Target: DUF3757 domain-containing protein from Arsenophonus nasoniae

Target sequence: MIAEKTTVQSFEGGLAIAESQSAPIKFQYCTYRVGVDKTLDMRFTPKNEKEFTIQTVGNLWKEEAGPFGLIYKVCEKTAPENCKFTIRQ

Starting binder sequence: ELEGSANIKAELEIFDDGGFAAEIILDFENAPEGEYIFEVTLTDRRARRRKSATATVRSRKRNRFEVPNTQ

Modelled complex:
């Protein structure tokens, strides 16, 4: 099998979603570029099916209106170290 | 309070059939202790392929895990 070796080249952005303004913020995924036409989405959840709830940290997470009344929390166009969050249980 | 970030380092080998192997280092030093299921999806827009792999990773300190090949 022939393999092409690559690494993460840039951070595209992170996404979390709340069902309303005051609802818990649920982590969705982070997207990374690993090639010209290749991206890597990374999503994680607790093994026991608990929700992966976060609190965003810093002022670079933007709030955007999503479909069906959802609230998107988006952190993009910045270094991944600027997309910090605390993990809640 | 526990704190994490989107910062990762990853090395990938991408095979001719669109499968891949990845070694991923996460900065989850402050994540709640426990086991997490990671789903990693490689999208190749030129080949119009999308492949996923999963791994179970224990969050304690700087975690290191390998994502196995997918078909």

All structures and binding effects below were predicted by computation, and none was measured.

## Trial 1: L26V, R46A

The starting binder served as the parent sequence. Its L26, in strand 2, rested against target M42, and its loop residue R46 against target D37.

Mut L26V, R46A | predicted affinity flag: FLAT.

A46 still reached target D37. V26 only grazed target M42, but binder I24 and V40 gained contact there, possibly compensating. Neither mutation was kept.

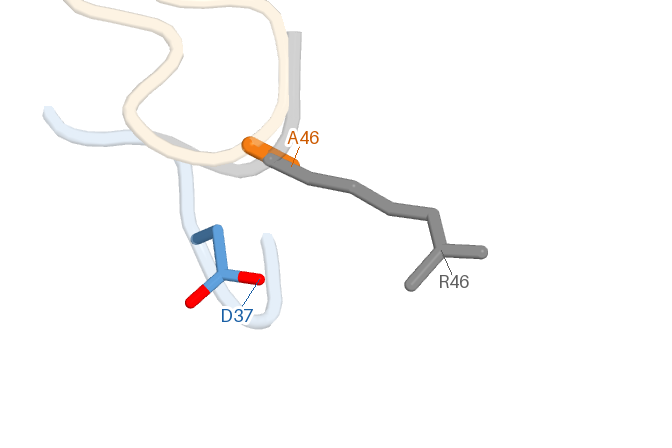
R46A beside target D37, with the old side chain in gray, the new one in orange and the target in blue. Each close-up shows one of several predicted models, with close polar atoms joined by dashes; the discussion ignores those that don't recur across predictions.

## Trial 2: T43N

Binder T43, in strand 3, shared a backbone hydrogen bond with target T39. With T43N, the modelled complex stayed about as stable as before.

N43 kept that bond and added hydrogen bonds to target T39 and D41. These may have merely replaced bonds to water. T43 was retained.

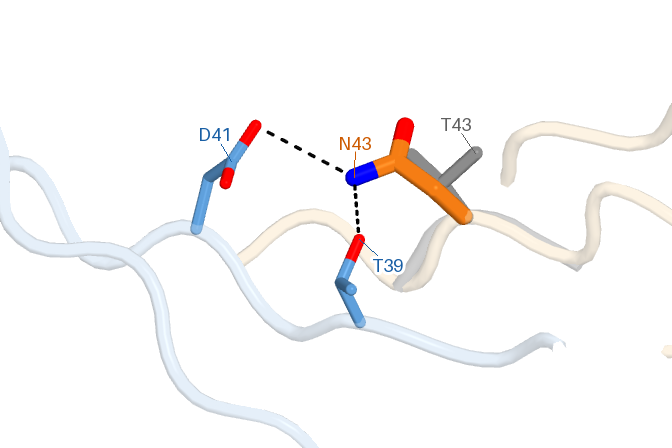
T43N with target T39 and D41.

## Trial 3: L12F, E35A

Binder L12, in strand 1, bonded to the backbone of target T6 and touched target L40. Binder E35, in strand 3, held target K47 through a backbone hydrogen bond and a salt bridge. The L12F/E35A variant was predicted to bind worse.

F12 spread across target T6, T7, V8, V34 and L40, while A35 hardly reached target K47. The bulky ring may have fitted poorly despite its added contacts, though the two effects could not be separated. Both mutations were dropped.

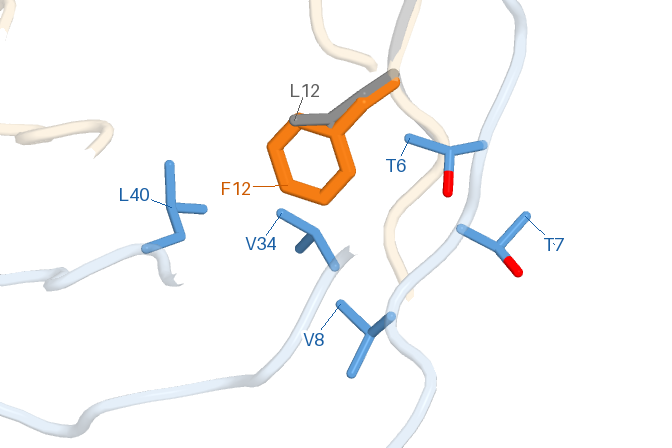
L12F with target T6, T7, V8, V34 and L40.

## Trial 4: L12E, F38K

Binder L12 lay against target L40, and binder F38, in strand 3, against target M42 and F44.

Mut L12E, F38K | predicted affinity flag: DOWN, by a large margin.

The binder shifted on the target. E12 lost the backbone bond to target T6, and K38 kept target F44 but lost M42. Placing charges against nonpolar side chains was probably costly. The parent sequence stood.

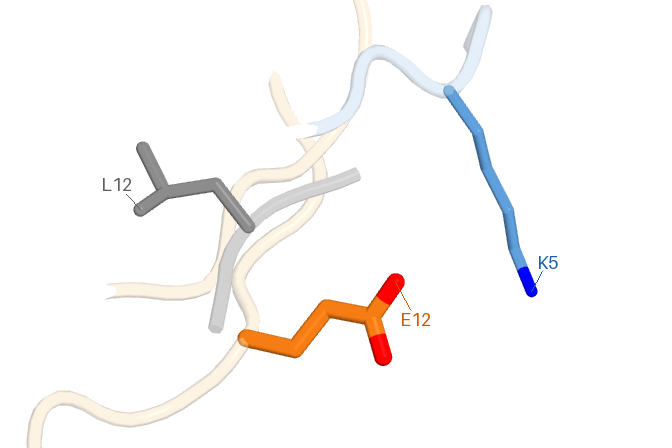
L12E near target K5, with the old binder overlaid on the new pose.

## Trial 5: L2Y, E35P

Binder loop residue L2 made a backbone hydrogen bond with target I87, and binder E35 paired with target K47. After L2Y and E35P, the predicted strength of the complex was essentially unchanged.

Y2 kept its backbone bond, whereas P35 had no consistent target contact. The bonds to target K47 therefore seemed dispensable, unless Y2 offset their loss. Neither mutation was carried forward.

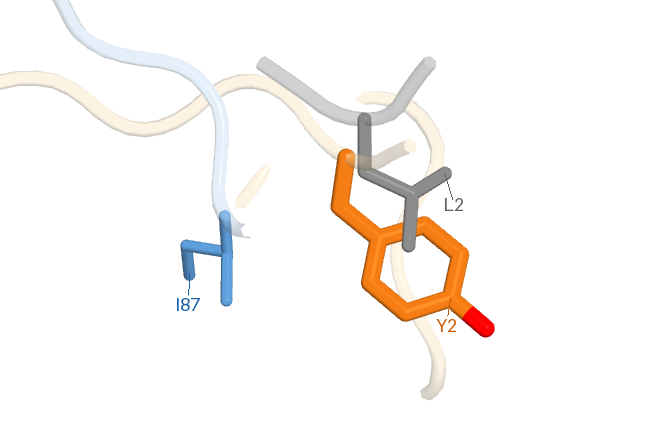
L2Y with target I87.

## Trial 6: I14K, F28G

Binder I14, in strand 1, bonded to the backbone of target E4 and contacted target T6 and K38. Binder loop residue F28 brushed target F44. The I14K/F28G variant bound worse in the prediction.

K14 kept the backbone bond but sat near the positive charge of target K38, and G28 made no steady contact. Charge repulsion, a loop loosened by glycine, or both could have been responsible. Both mutations were discarded.

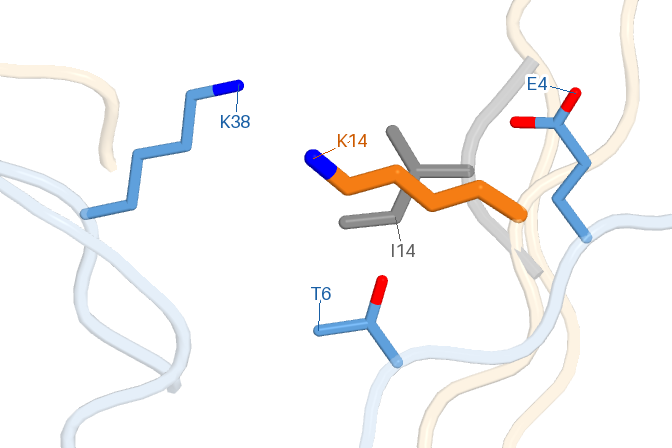
I14K with target E4, T6 and K38.

## Trial 7: Y36W

Binder Y36, in strand 3, lay against target T45 and P46.

Mut Y36W | predicted affinity flag: UP.

W36 kept those contacts and also reached target F44, F52 and I87. The larger indole ring probably filled a hydrophobic patch that tyrosine had left open. Elsewhere, binder E1 gained a salt bridge with target R88. Y36W entered the parent sequence.

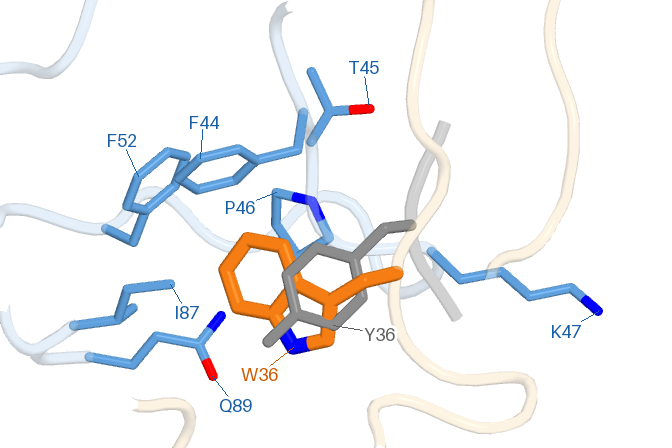
Y36W with target residues including F44, T45, P46, F52 and I87.

## Trial 8: G4F, A6P

In the binder's N-terminal loop, G4 bonded to the backbone of target F85. Binder A6 touched target F11 and P80 and made backbone hydrogen bonds to target Y32 and C83. Owing to G4F and A6P, the modelled complex strengthened greatly.

F4 kept its backbone bond and set its ring against target F44, F85 and I87. P6 nestled among target F11, C30, P80 and C83, keeping the bond to Y32 but not the one to C83. The ring likely buried more nonpolar surface, and proline may have stiffened the loop, but neither was tested alone. Both joined the parent sequence.

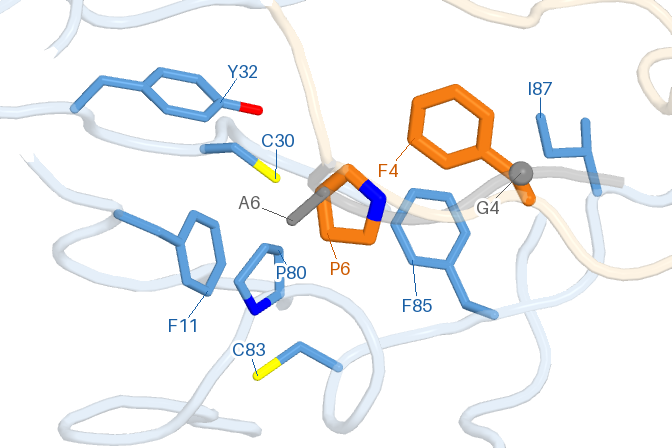
G4F and A6P with target F11, C30, Y32, P80, C83, F85 and I87.

## Trial 9: D16K, F38P

Binder loop residue D16 touched target M1 and bonded to its backbone. Binder F38 covered target M42 and F44. The D16K/F38P variant was predicted to bind far worse.

K16 kept the old contacts and added target A3, while P38 only skimmed target R43 and F44. The lost aromatic packing was a plausible cause, though this pair alone could not establish it. Neither mutation was kept.

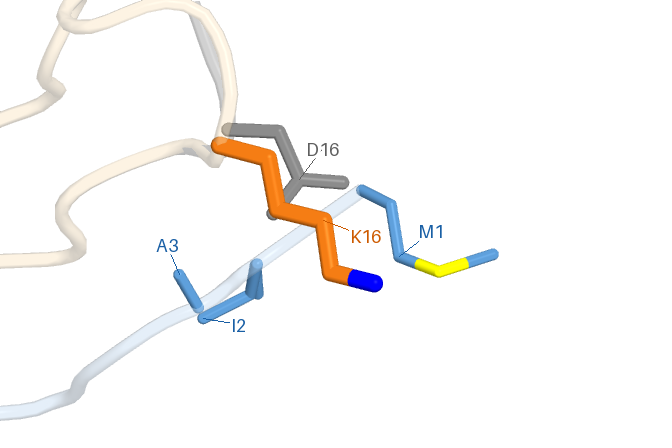
D16K with target M1, I2 and A3.

## Trial 10: W36Y, V40R

In binder strand 3, W36 contacted target F44, T45, P46, F52 and I87, and V40 contacted target L40 and M42.

Mut W36Y, V40R | predicted affinity flag: DOWN.

Y36 reached only target T45 and P46, and R40 made just glancing contact. Undoing trial 7 probably contributed, and arginine may also have suited its nonpolar neighbours poorly. The parent sequence kept W36 and V40.

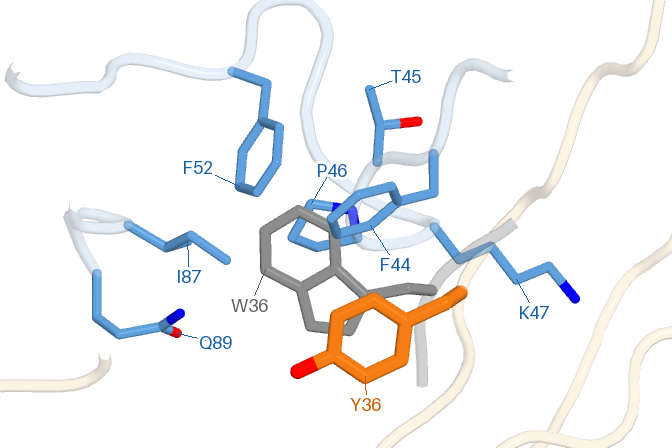
W36Y with target residues including F44, T45, P46, F52 and I87.

## Trial 11: F15K

Binder F15, in strand 1, leaned on target M1 and I2. With F15K, the computed complex held about as well as before.

K15 touched only target M1, and neighbouring binder residues lost some contacts. An aromatic ring at this end of the target apparently added little. F15K was not adopted.

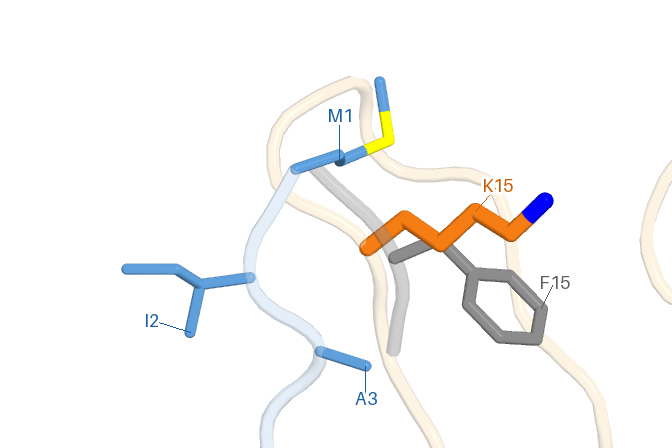
F15K with target M1, I2 and A3.

## Trial 12: L12I, D16K

Binder L12 and D16 made backbone hydrogen bonds with target T6 and M1, respectively. The L12I/D16K variant was predicted to bind about as well as the parent sequence.

Both bonds survived. I12 added packing against target T6 and V34, and K16 against target A3. Losses elsewhere, including the backbone bond from binder A10 to target V8, may have balanced these gains. Neither mutation was kept.

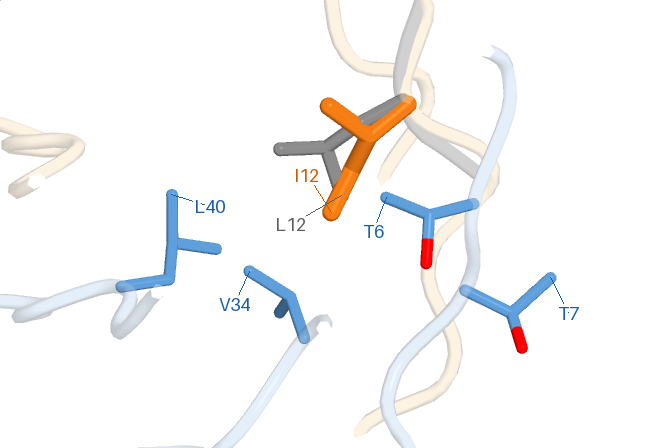
L12I with target T6, T7, V34 and L40.

## Trial 13: L12I

Binder L12, the backbone partner of target T6, was mutated alone.

Mut L12I | predicted affinity flag: FLAT.

I12 again kept the bond and met target T6 and V34, with the same losses elsewhere. The two similarly sized aliphatic side chains appeared interchangeable here. L12 stayed.

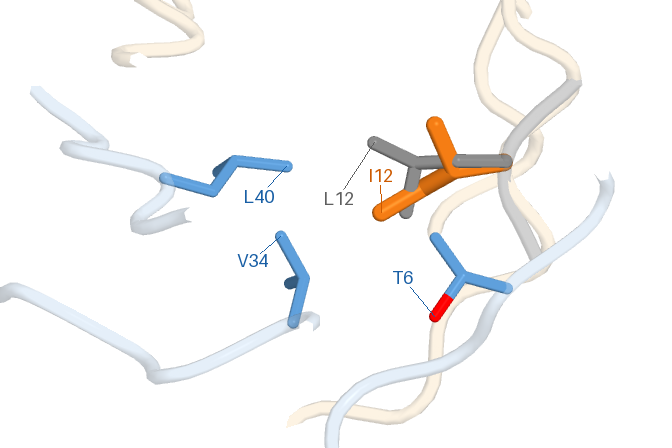
L12I with target T6, V34 and L40.

## Trial 14: F38P, R58Q

Binder F38 sat on target M42 and F44, whereas binder R58, in strand 4, had no consistent target contact. Owing to F38P and R58Q, the modelled complex weakened sharply.

P38 scarcely reached target R43 and F44, and Q58 made no steady contact either. F38P, shared with trial 9, was the likelier cause. Both mutations were dropped.

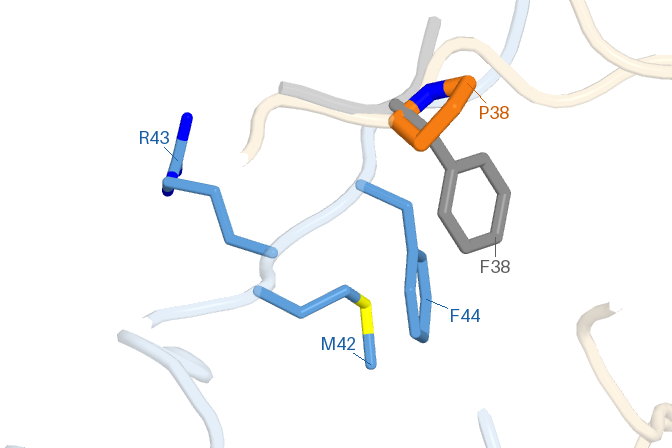
F38P with target M42, R43 and F44.

## Trial 15: F38P

Binder F38, which covered target M42 and F44, was mutated alone. The F38P variant was predicted to bind far worse.

P38 again made only marginal contact, and binder F4 lost target I87. This mutation was thus sufficient for a large loss. Proline removed the ring and, lacking a backbone NH, probably also disturbed strand 3, which paired with the target's backbone. F38 stayed.

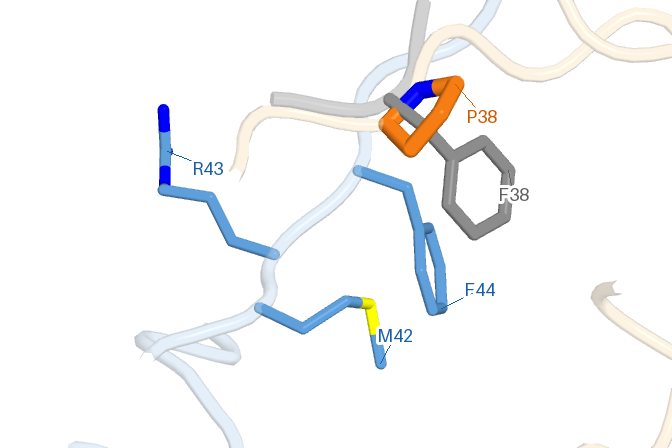
F38P beside target M42, R43 and F44.

## Trial 16: D16K

Binder D16 touched target M1 and shared a backbone hydrogen bond with it.

Mut D16K | predicted affinity flag: DOWN.

K16 preserved both interactions and added target A3. The contacts explained neither the decline nor its absence alongside L12I in trial 12. D16 was retained.

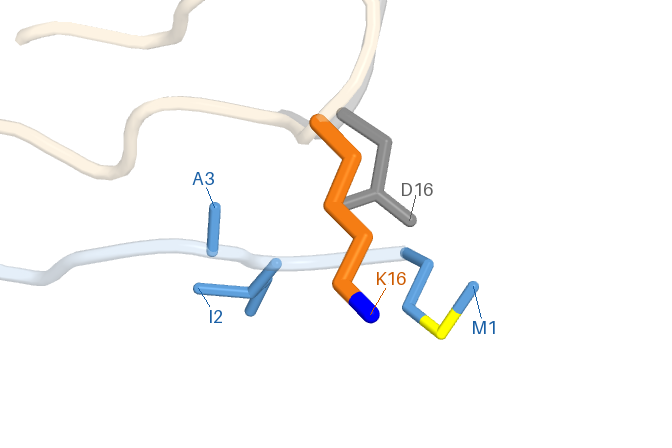
D16K beside target M1, I2 and A3.

## Trial 17: E1T, I8K

In the binder's N-terminal loop, E1 touched target T86 and formed a salt bridge with target R88. Binder I8 sat among target V8, Y32 and M42. Owing to E1T and I8K, the predicted complex became much weaker.

T1 kept target T86 but lost the salt bridge, and K8 only brushed target Y32. A charge in that hydrophobic cluster was probably costly, although the lost salt bridge may also have mattered. Neither mutation was kept.

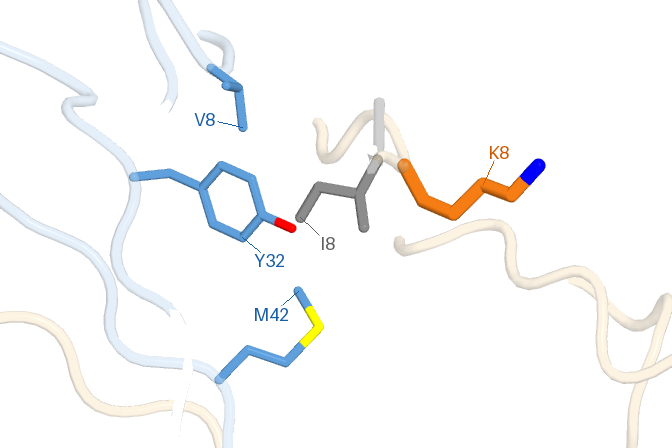
I8K with target V8, Y32 and M42.

## Trial 18: F38G

Binder F38 lay against target M42 and F44. The F38G variant was computed to bind worse.

G38 made almost no contact, and binder F4 lost target I87 while gaining target M42. The decline was milder than with proline, suggesting that losing the ring carried one cost and proline's backbone constraints another. The parent sequence stood.

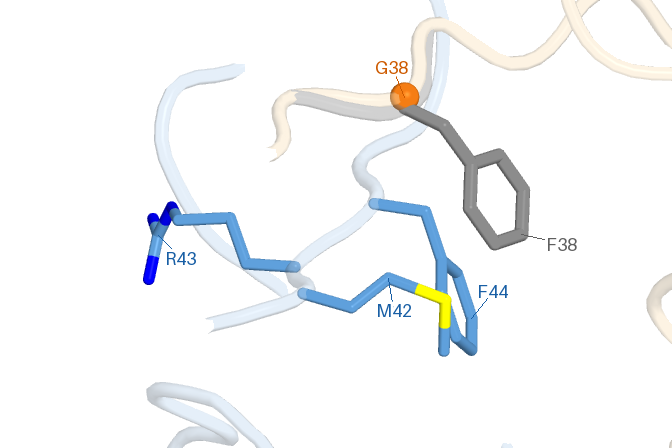
F38G with target M42, R43 and F44.

## Final design and target preferences

The best design came from trial 8 and carried G4F, A6P and Y36W. It was predicted to bind far better than the starting binder, with a confidently modelled interface.

Final binder sequence: ELEFSPNIKAELEIFDDGGFAAEIILDFENAPEGEWIFEVTLTDRRARRRKSATATVRSRKRNRFEVPNTQ

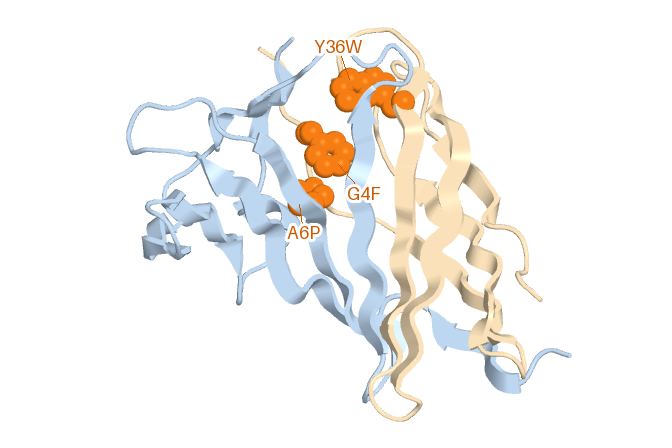
The final complex, with the target in pale blue, the binder in pale orange and side chains that differ from the start as orange spheres.

The predictions favored a binder whose strands 1 and 3 paired with the target's backbone while nonpolar side chains covered the surface around target M42, F44 and I87. The clearest preferences were for tryptophan at binder position 36 and phenylalanine at 38. Binder F4 and P6 were favored as a pair, with the ring against target F44, F85 and I87 and the proline near target F11 and P80. Aliphatic residues appeared to suit binder positions 8, 12 and 40, although the evidence against alternatives came from double mutations.

The predictions disfavored glycine and especially proline at binder position 38, as well as lysine in place of D16 on its own. Variants that introduced a charge at binder position 8, 12, 14, 38 or 40 also fared worse, each alongside a second mutation. Binder positions 15 and 43 tolerated the substitutions tried, and extra hydrogen bonds at 43 brought no predicted gain.